# Fitting a minibinder to a bacterial carrier domain

The starting design is a 75-residue helical minibinder that rests its first and third helices against a carrier domain-containing protein from an Acidobacteriota bacterium.

Target sequence: MDRDQALRLVYDAIDVVNHQLPASRRLAKSLDTVIVGPYGSLDSLGLINFVITLEERVTDALTVPVELLDSTALIEEESPFRTVDTLTCFLETLDGPTAEDAEDAEVQP

Starting design: SNLLLQYLQLFAKVLRKDPKMTEGEFEKVANLFVKAFEKDLRKMGVSEKEVKEAGEEAFRTMRFMYDRFQDMYNR

The predicted pose of the binder on its target:
Amino acid sequence: MDRDQALRLVYDAIDVVNHQLPASRRLAKSLDTVIVGPYGSLDSLGLINFVITLEERVTDALTVPVELLDSTALIEEESPFRTVDTLTCFLETLDGPTAEDAEDAEVQP
Amino acid sequence: SNLLLQYLQLFAKVLRKDPKMTEGEFEKVANLFVKAFEKDLRKMGVSEKEVKEAGEEAFRTMRFMYDRFQDMYNR
């Protein structure tokens, strides 16, 4: 997916989580915002809400199931989920159905 | 710590494989996961008070996951 779409999906997930947070704990919509890490402000519930929301949005955008919550990347110290910027870059690497998955769907050309 | 997140990831896999999980089934499975999580915390030397508090947080989070997965699968 392109960068503008990826960033929009991340910010939309931030909006969903922020709606359920007090103003003092809300995430800023910035590339430097920490999502997972030592200065991250999300508790377990907030993080799960963010990841499930993002997974839904990414799955809808790519029209294939994307499993972010189950990913070992989520718990790694140098996780792509660490900041908005690293997460956006990670989402850019994700693609929709390949030609093989689409089974030469004649609508493609 | 990462321990809770690991248990939540395992619970997510269960939810994906059982999209028709009922409320009663959820409570039984979630309590098994919380019990296992609490046992691991005790092995790490965590106090009983902190184990209980962490277990309650884990269960609330699993409840949230179950509700969200139901919305995704049942429209």

Both helices cover a hydrophobic patch that includes target L45, I48, I52 and L69. At its edges, binder R16 pairs with target E55 and D70, and binder R68 with target E56. All structures and outcomes here come from computation and have not been tested experimentally. Each round mutates the baseline, meaning the best design so far.

## The face of helix 3

Round 1: what happens with F to K at position 64 and F to V at position 69? Binder F64 lies against target L45, I48 and N49, and binder F69 against target I52 and L69.

Prediction: The pair is expected to weaken binding, and no reliable pose emerges. Removing both rings probably leaves the hydrophobic patch poorly covered, though their effects cannot be separated.

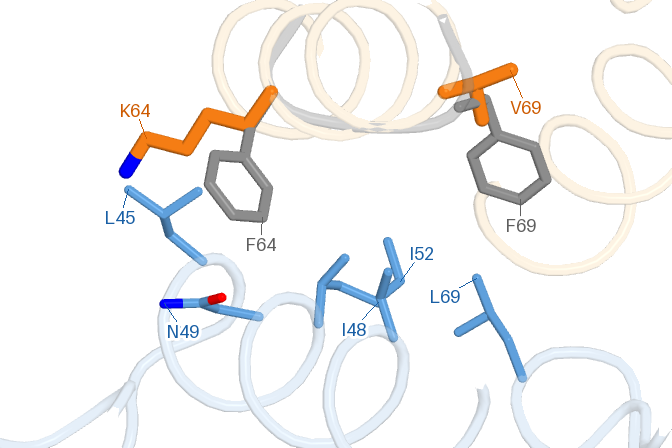
F64K and F69V overlaid on the earlier pose near target L45, I48, N49, I52 and L69, with old side chains gray, new ones orange and target residues blue. Each close-up shows one of several predicted models, with close polar atoms joined by dashes; a bond that most other predictions lack is treated as absent in the text.

Round 2: how about L to V at position 8 with F to R at position 64? Both original residues touch target I48.

Prediction: Predicted binding is reduced, with no dependable placement of the binder. A shorter side chain and a new charge may each make poorer partners for that isoleucine.

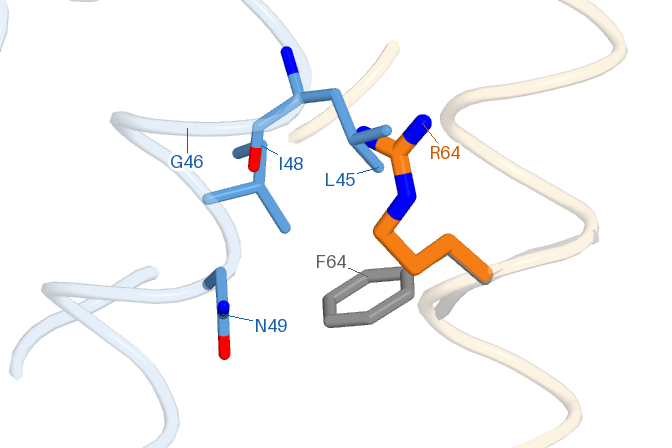
F64R overlaid on the earlier pose beside target L45, I48 and N49.

Round 3: what about E to T at position 57 with F to W at position 64? Binder E57 hydrogen-bonds to target S44, while F64 covers target L45, I48 and N49.

Prediction: The combination is predicted to be tolerated, without a gain, so the baseline stays. However, the binder sits differently and neither new residue keeps steady contact with the target. This is no evidence that tryptophan fits the original site.

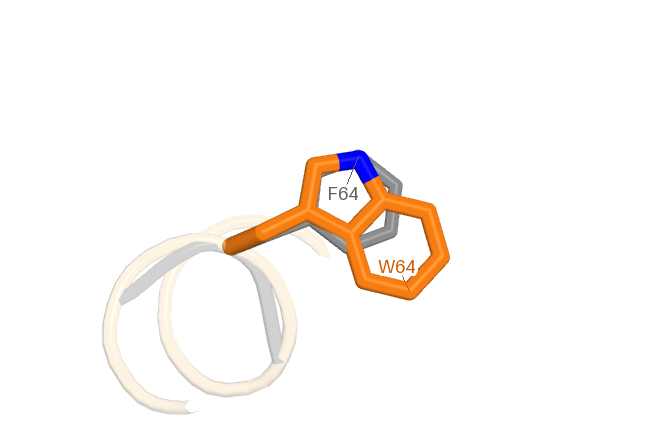
F64W with the old binder overlaid on the new pose, and no target residue close enough to draw.

Round 4: what follows from E to F at position 57 and M to Q at position 72? The glutamate bonds to target S44, and the methionine leans on target E56.

Prediction: This variant is expected to be a weaker binder, and its pose is uncertain. Phenylalanine cannot make the serine hydrogen bond, but either mutation could be responsible.

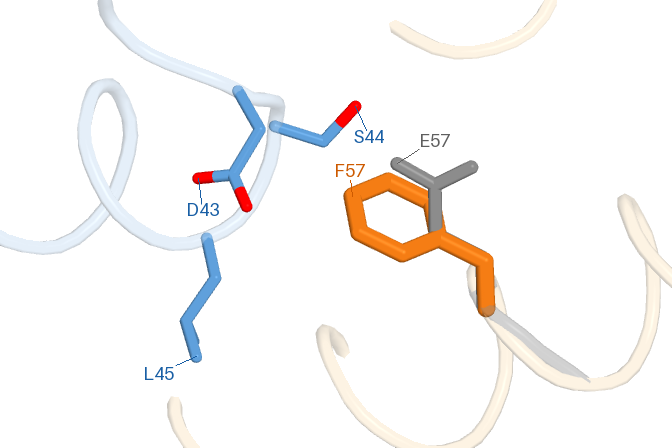
E57F overlaid on the earlier pose near target D43, S44 and L45.

## Helix 2 and the rim

Round 5: what does K to P at position 35 do? This helix 2 lysine has no lasting contact with the target.

Prediction: The mutation is predicted to be advantageous and joins the baseline. Proline makes no steady contact either, so the interface does not explain the gain. Its rigid backbone might influence the binder's own shape.

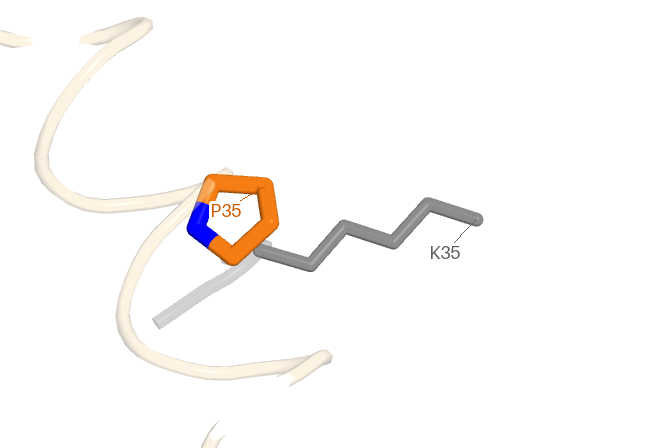
K35P, with no target residue near enough to draw.

Round 6: does L to I at position 4 matter? In the current baseline, this helix 1 leucine only grazes target S44.

Prediction: Predicted binding is essentially unchanged, and the baseline keeps leucine. Isoleucine also just brushes the serine, which may explain the indifference. Elsewhere, binder T61 picks up target L45 and binder R68 gains a hydrogen bond to target N49, without evident benefit.

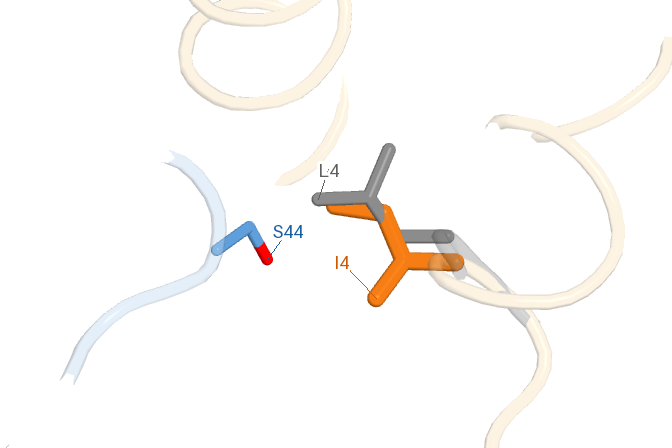
L4I beside target S44.

Round 7: what about L to R at position 4 with R to H at position 68? Binder L4 skims target S44, while R68, on helix 3, lies against target I52 and forms a salt bridge with E56.

Prediction: Together they are predicted to destabilize the complex severely, leaving no trustworthy pose. Histidine is shorter and mostly neutral, so a lost salt bridge is plausible, but the new arginine may contribute too.

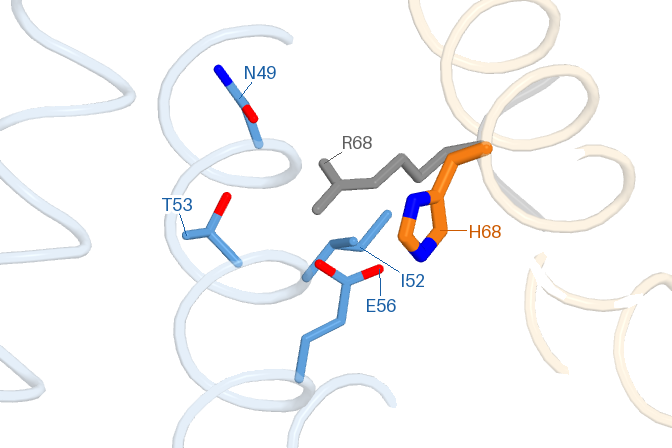
R68H with target N49, I52, T53 and E56.

## Helix 1 and the target's acidic edge

Round 8: what is the effect of R to Q at position 16? The arginine forms salt bridges with target E55 and D70 and also touches E67.

Prediction: Predicted binding drops sharply, and the binder has no convincing placement. Glutamine is polar but uncharged, which suggests that this acidic cluster needs a positive partner.

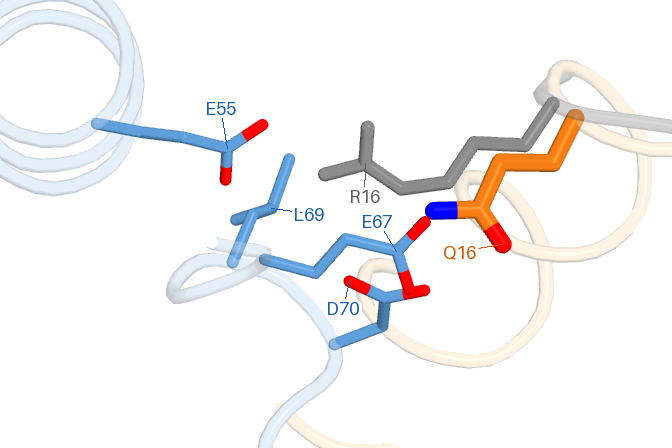
R16Q overlaid on the earlier pose near target E55, E67 and D70.

Round 9: how does A to G at position 12 fare? The alanine's methyl group rests on target L69.

Prediction: Glycine is predicted to be tolerated but offers no gain, so alanine stays. Contact with target L69 becomes faint, and binder Q9 stops packing against target D70. Binder E57 also no longer sits near the like-charged target D43, which might offset those losses.

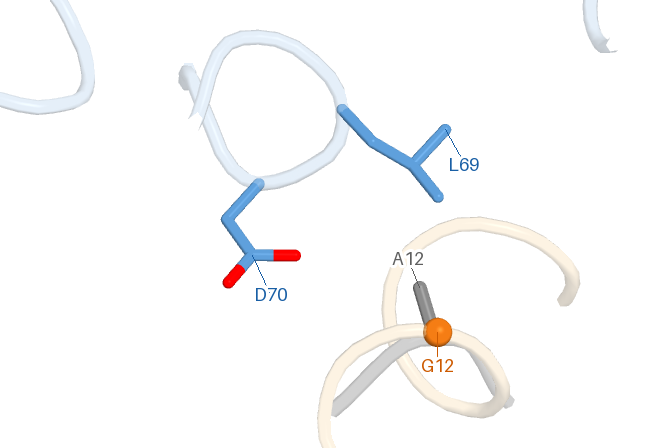
A12G next to target L69 and D70.

## The patch around target I48

Round 10: what comes of F to T at position 64 alone? The ring spans target L45, I48 and N49.

Prediction: Threonine is predicted to be highly damaging, and no reliable pose is found. This small, polar side chain probably cannot cover the surface that phenylalanine does.

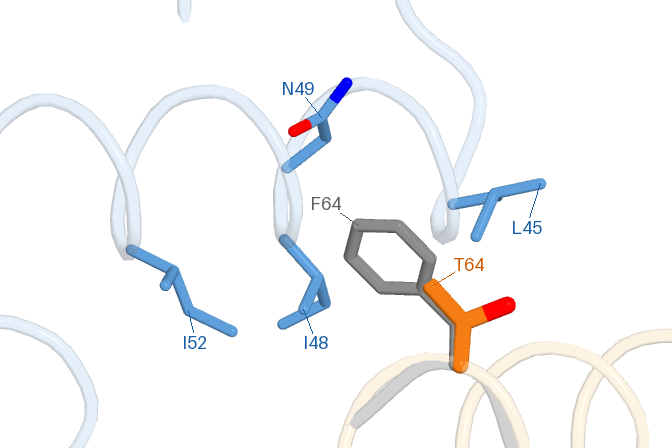
F64T overlaid on the earlier pose near target L45, I48, N49 and I52.

Round 11: and T to V at position 61? This helix 3 threonine touches target I48.

Prediction: Valine is predicted to strengthen binding and enters the baseline. It contacts target S44 and L45 as well as I48. Trading a hydroxyl for a methyl preserves the branched shape and probably suits these largely nonpolar surroundings better. Binder L5 loses contact with target L47, while binder E57 is no longer close to target D43, possibly easing repulsion.

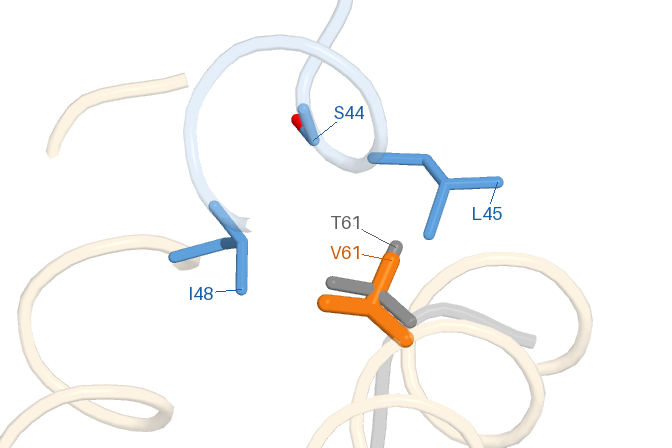
T61V against target S44, L45 and I48.

## The acidic edge and the hydrophobic center

Round 12: what happens with R to K at position 16? The arginine reaches target E55, E67 and D70.

Prediction: The lysine variant is expected to be a weaker binder. It retains the salt bridges to target E55 and D70 but loses contact with E67. Charge alone seems insufficient, and arginine's longer reach and broad tip may span the cluster better.

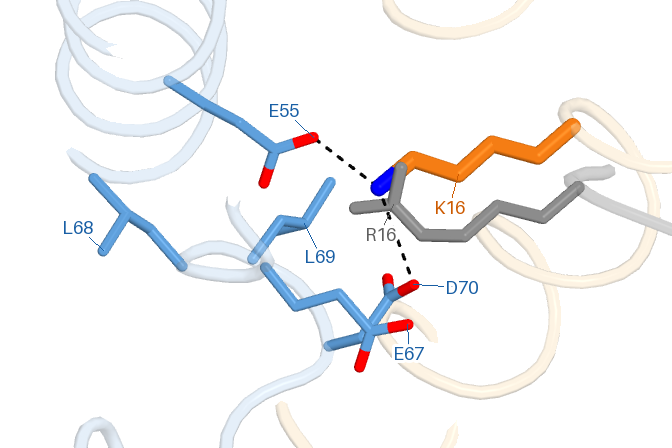
R16K near target E55, E67 and D70.

Round 13: what about F to V at position 64? Here the ring still sits on target L45, I48 and N49.

Prediction: Valine is predicted to weaken binding. It reaches only target L45, and binder E57 loses its hydrogen bond to target S44. A hydrophobic side chain apparently also needs enough size to cover this site.

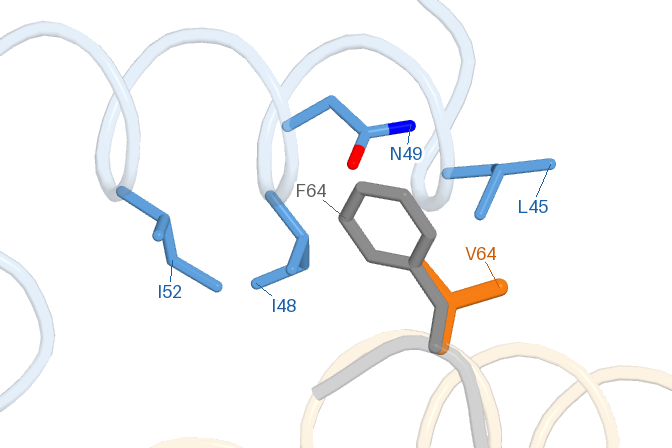
F64V with target L45, I48, N49 and I52.

Round 14: how does V to R at position 61 play out? The valine nestles against target S44, L45 and I48.

Prediction: Arginine is predicted to destabilize the complex greatly, and the pose becomes unreliable. A long, charged side chain is probably hard to bury where compact valine fits.

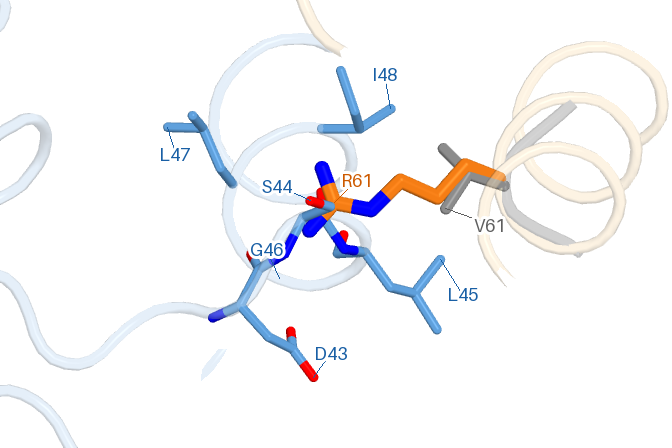
V61R overlaid on the earlier pose near target S44, L45, L47 and I48.

Round 15: what does K to S at position 13 change? This helix 1 lysine lies along target D70.

Prediction: Predicted binding is reduced. Serine hardly reaches the aspartate, and renewed contact between binder L5 and target L47 does not compensate. Lysine's length and positive charge probably both suit this acidic neighbor, even without a modelled salt bridge.

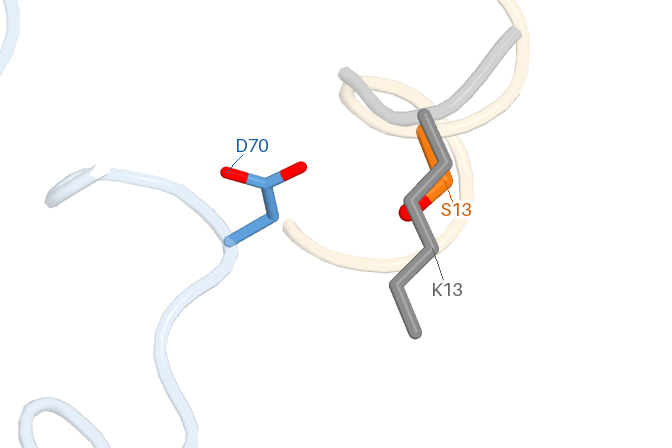
K13S beside target D70.

## Outside the contact surface

Round 16: what results from L to A at position 10 with V to S at position 29? These residues, on helices 1 and 2 respectively, have no steady target contact.

Prediction: Predicted binding is improved, and both mutations are carried forward. Neither new residue engages the target steadily, so contacts offer no explanation. The smaller side chains might alter how the binder's helices settle together, but neither can be credited individually.

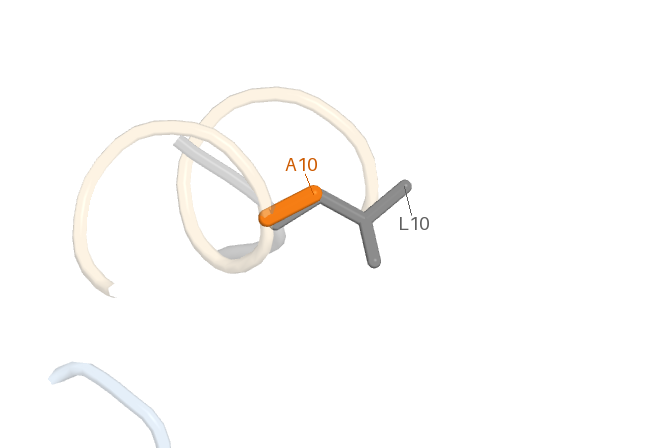
L10A, with no target residue close enough to draw.

## Hydrogen-bonding partners on the target

Round 17: what is the effect of F to N at position 64? The phenylalanine packs against target N49 as well as L45 and I48.

Prediction: Asparagine is predicted to be damaging. It keeps target L45 and forms a hydrogen bond to N49, but loses I48. The new bond apparently cannot repay the lost hydrophobic coverage.

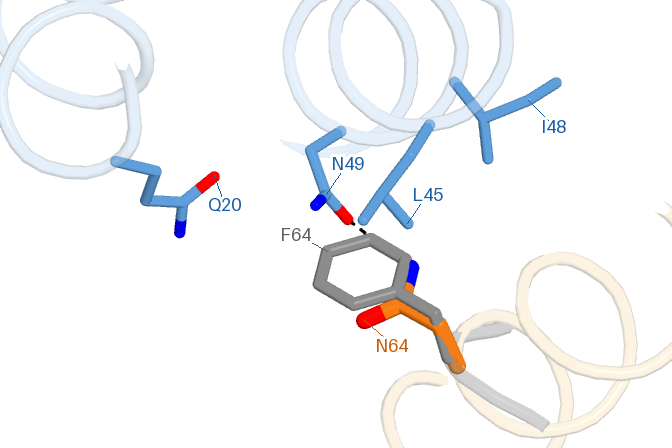
F64N among target Q20, L45, I48 and N49.

Round 18: how about Q to F at position 9? This helix 1 glutamine hydrogen-bonds to the backbone of target L69 and S71 and touches D70.

Prediction: The variant is expected to be a much weaker binder. The ring contacts target I48, L69, S71, L74 and I75, but cannot make the backbone hydrogen bonds. Binder L5 also loses target L74, and binder R16 loses its packing and salt bridge with target D70. The added bulk seems to disrupt more valuable interactions than it creates.

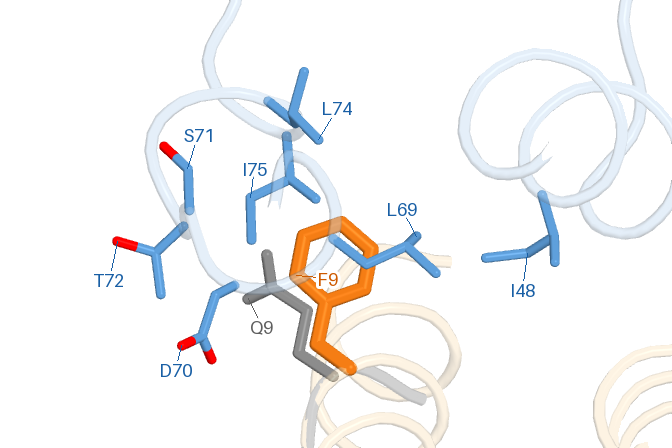
Q9F near target I48, L69, D70, S71, L74 and I75.

Round 19: what happens with K to E at position 13 and E to L at position 57? The lysine rests on target D70, and the glutamate hydrogen-bonds to target S44.

Prediction: The pair is predicted to weaken binding drastically, with no credible pose. The new glutamate may repel target D70, and leucine cannot bond to the serine hydroxyl, but their contributions remain unresolved.

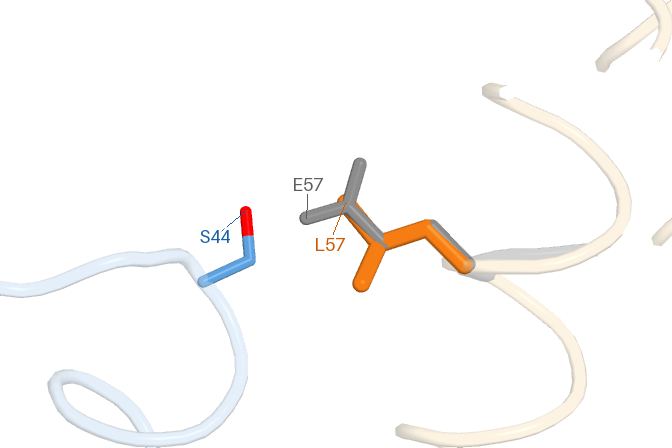
E57L overlaid on the earlier pose beside target S44.

## What this target wants

The best design combines K to P at position 35, T to V at position 61, L to A at position 10 and V to S at position 29. It is expected to be a much stronger binder than the starting design, and its interface is modelled with confidence.

Final design: SNLLLQYLQAFAKVLRKDPKMTEGEFEKSANLFVPAFEKDLRKMGVSEKEVKEAGEEAFRVMRFMYDRFQDMYNR

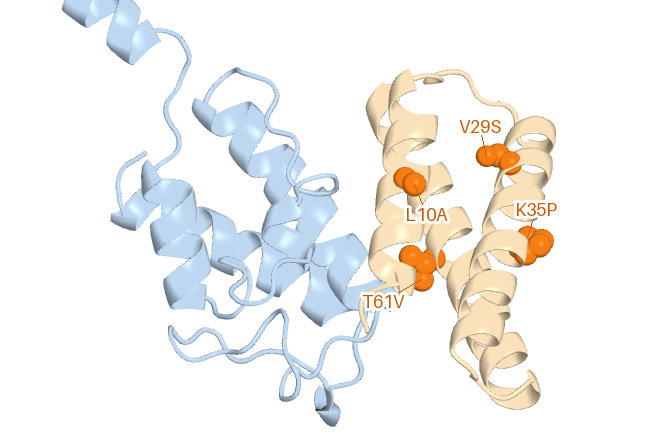
The final complex, with the target pale blue, the binder pale orange and side chains that differ from the start as orange spheres.

The predictions favor close hydrophobic coverage around target L45 and I48, with compact valine at binder position 61 and phenylalanine at 64. Binder L5, L8, M65, F69 and M72 extend that surface, although none was mutated alone.

Around it, the models favor specific polar partners: binder Q9 for the backbone of target L69 and S71, R16 for the acidic cluster, and K13 beside target D70. Binder R68 and E57 also make polar contacts, to target E56 and S44 respectively, but evidence for keeping them comes only from paired mutations. Binder positions 4 and 12 tolerate the conservative changes tried, and positions outside the interface can bring predicted gains.

The predictions argue against a bulky charge at binder position 61, small or polar residues at 64, shorter side chains at 13 or 16, and trading the hydrogen bonds at position 9 for aromatic packing.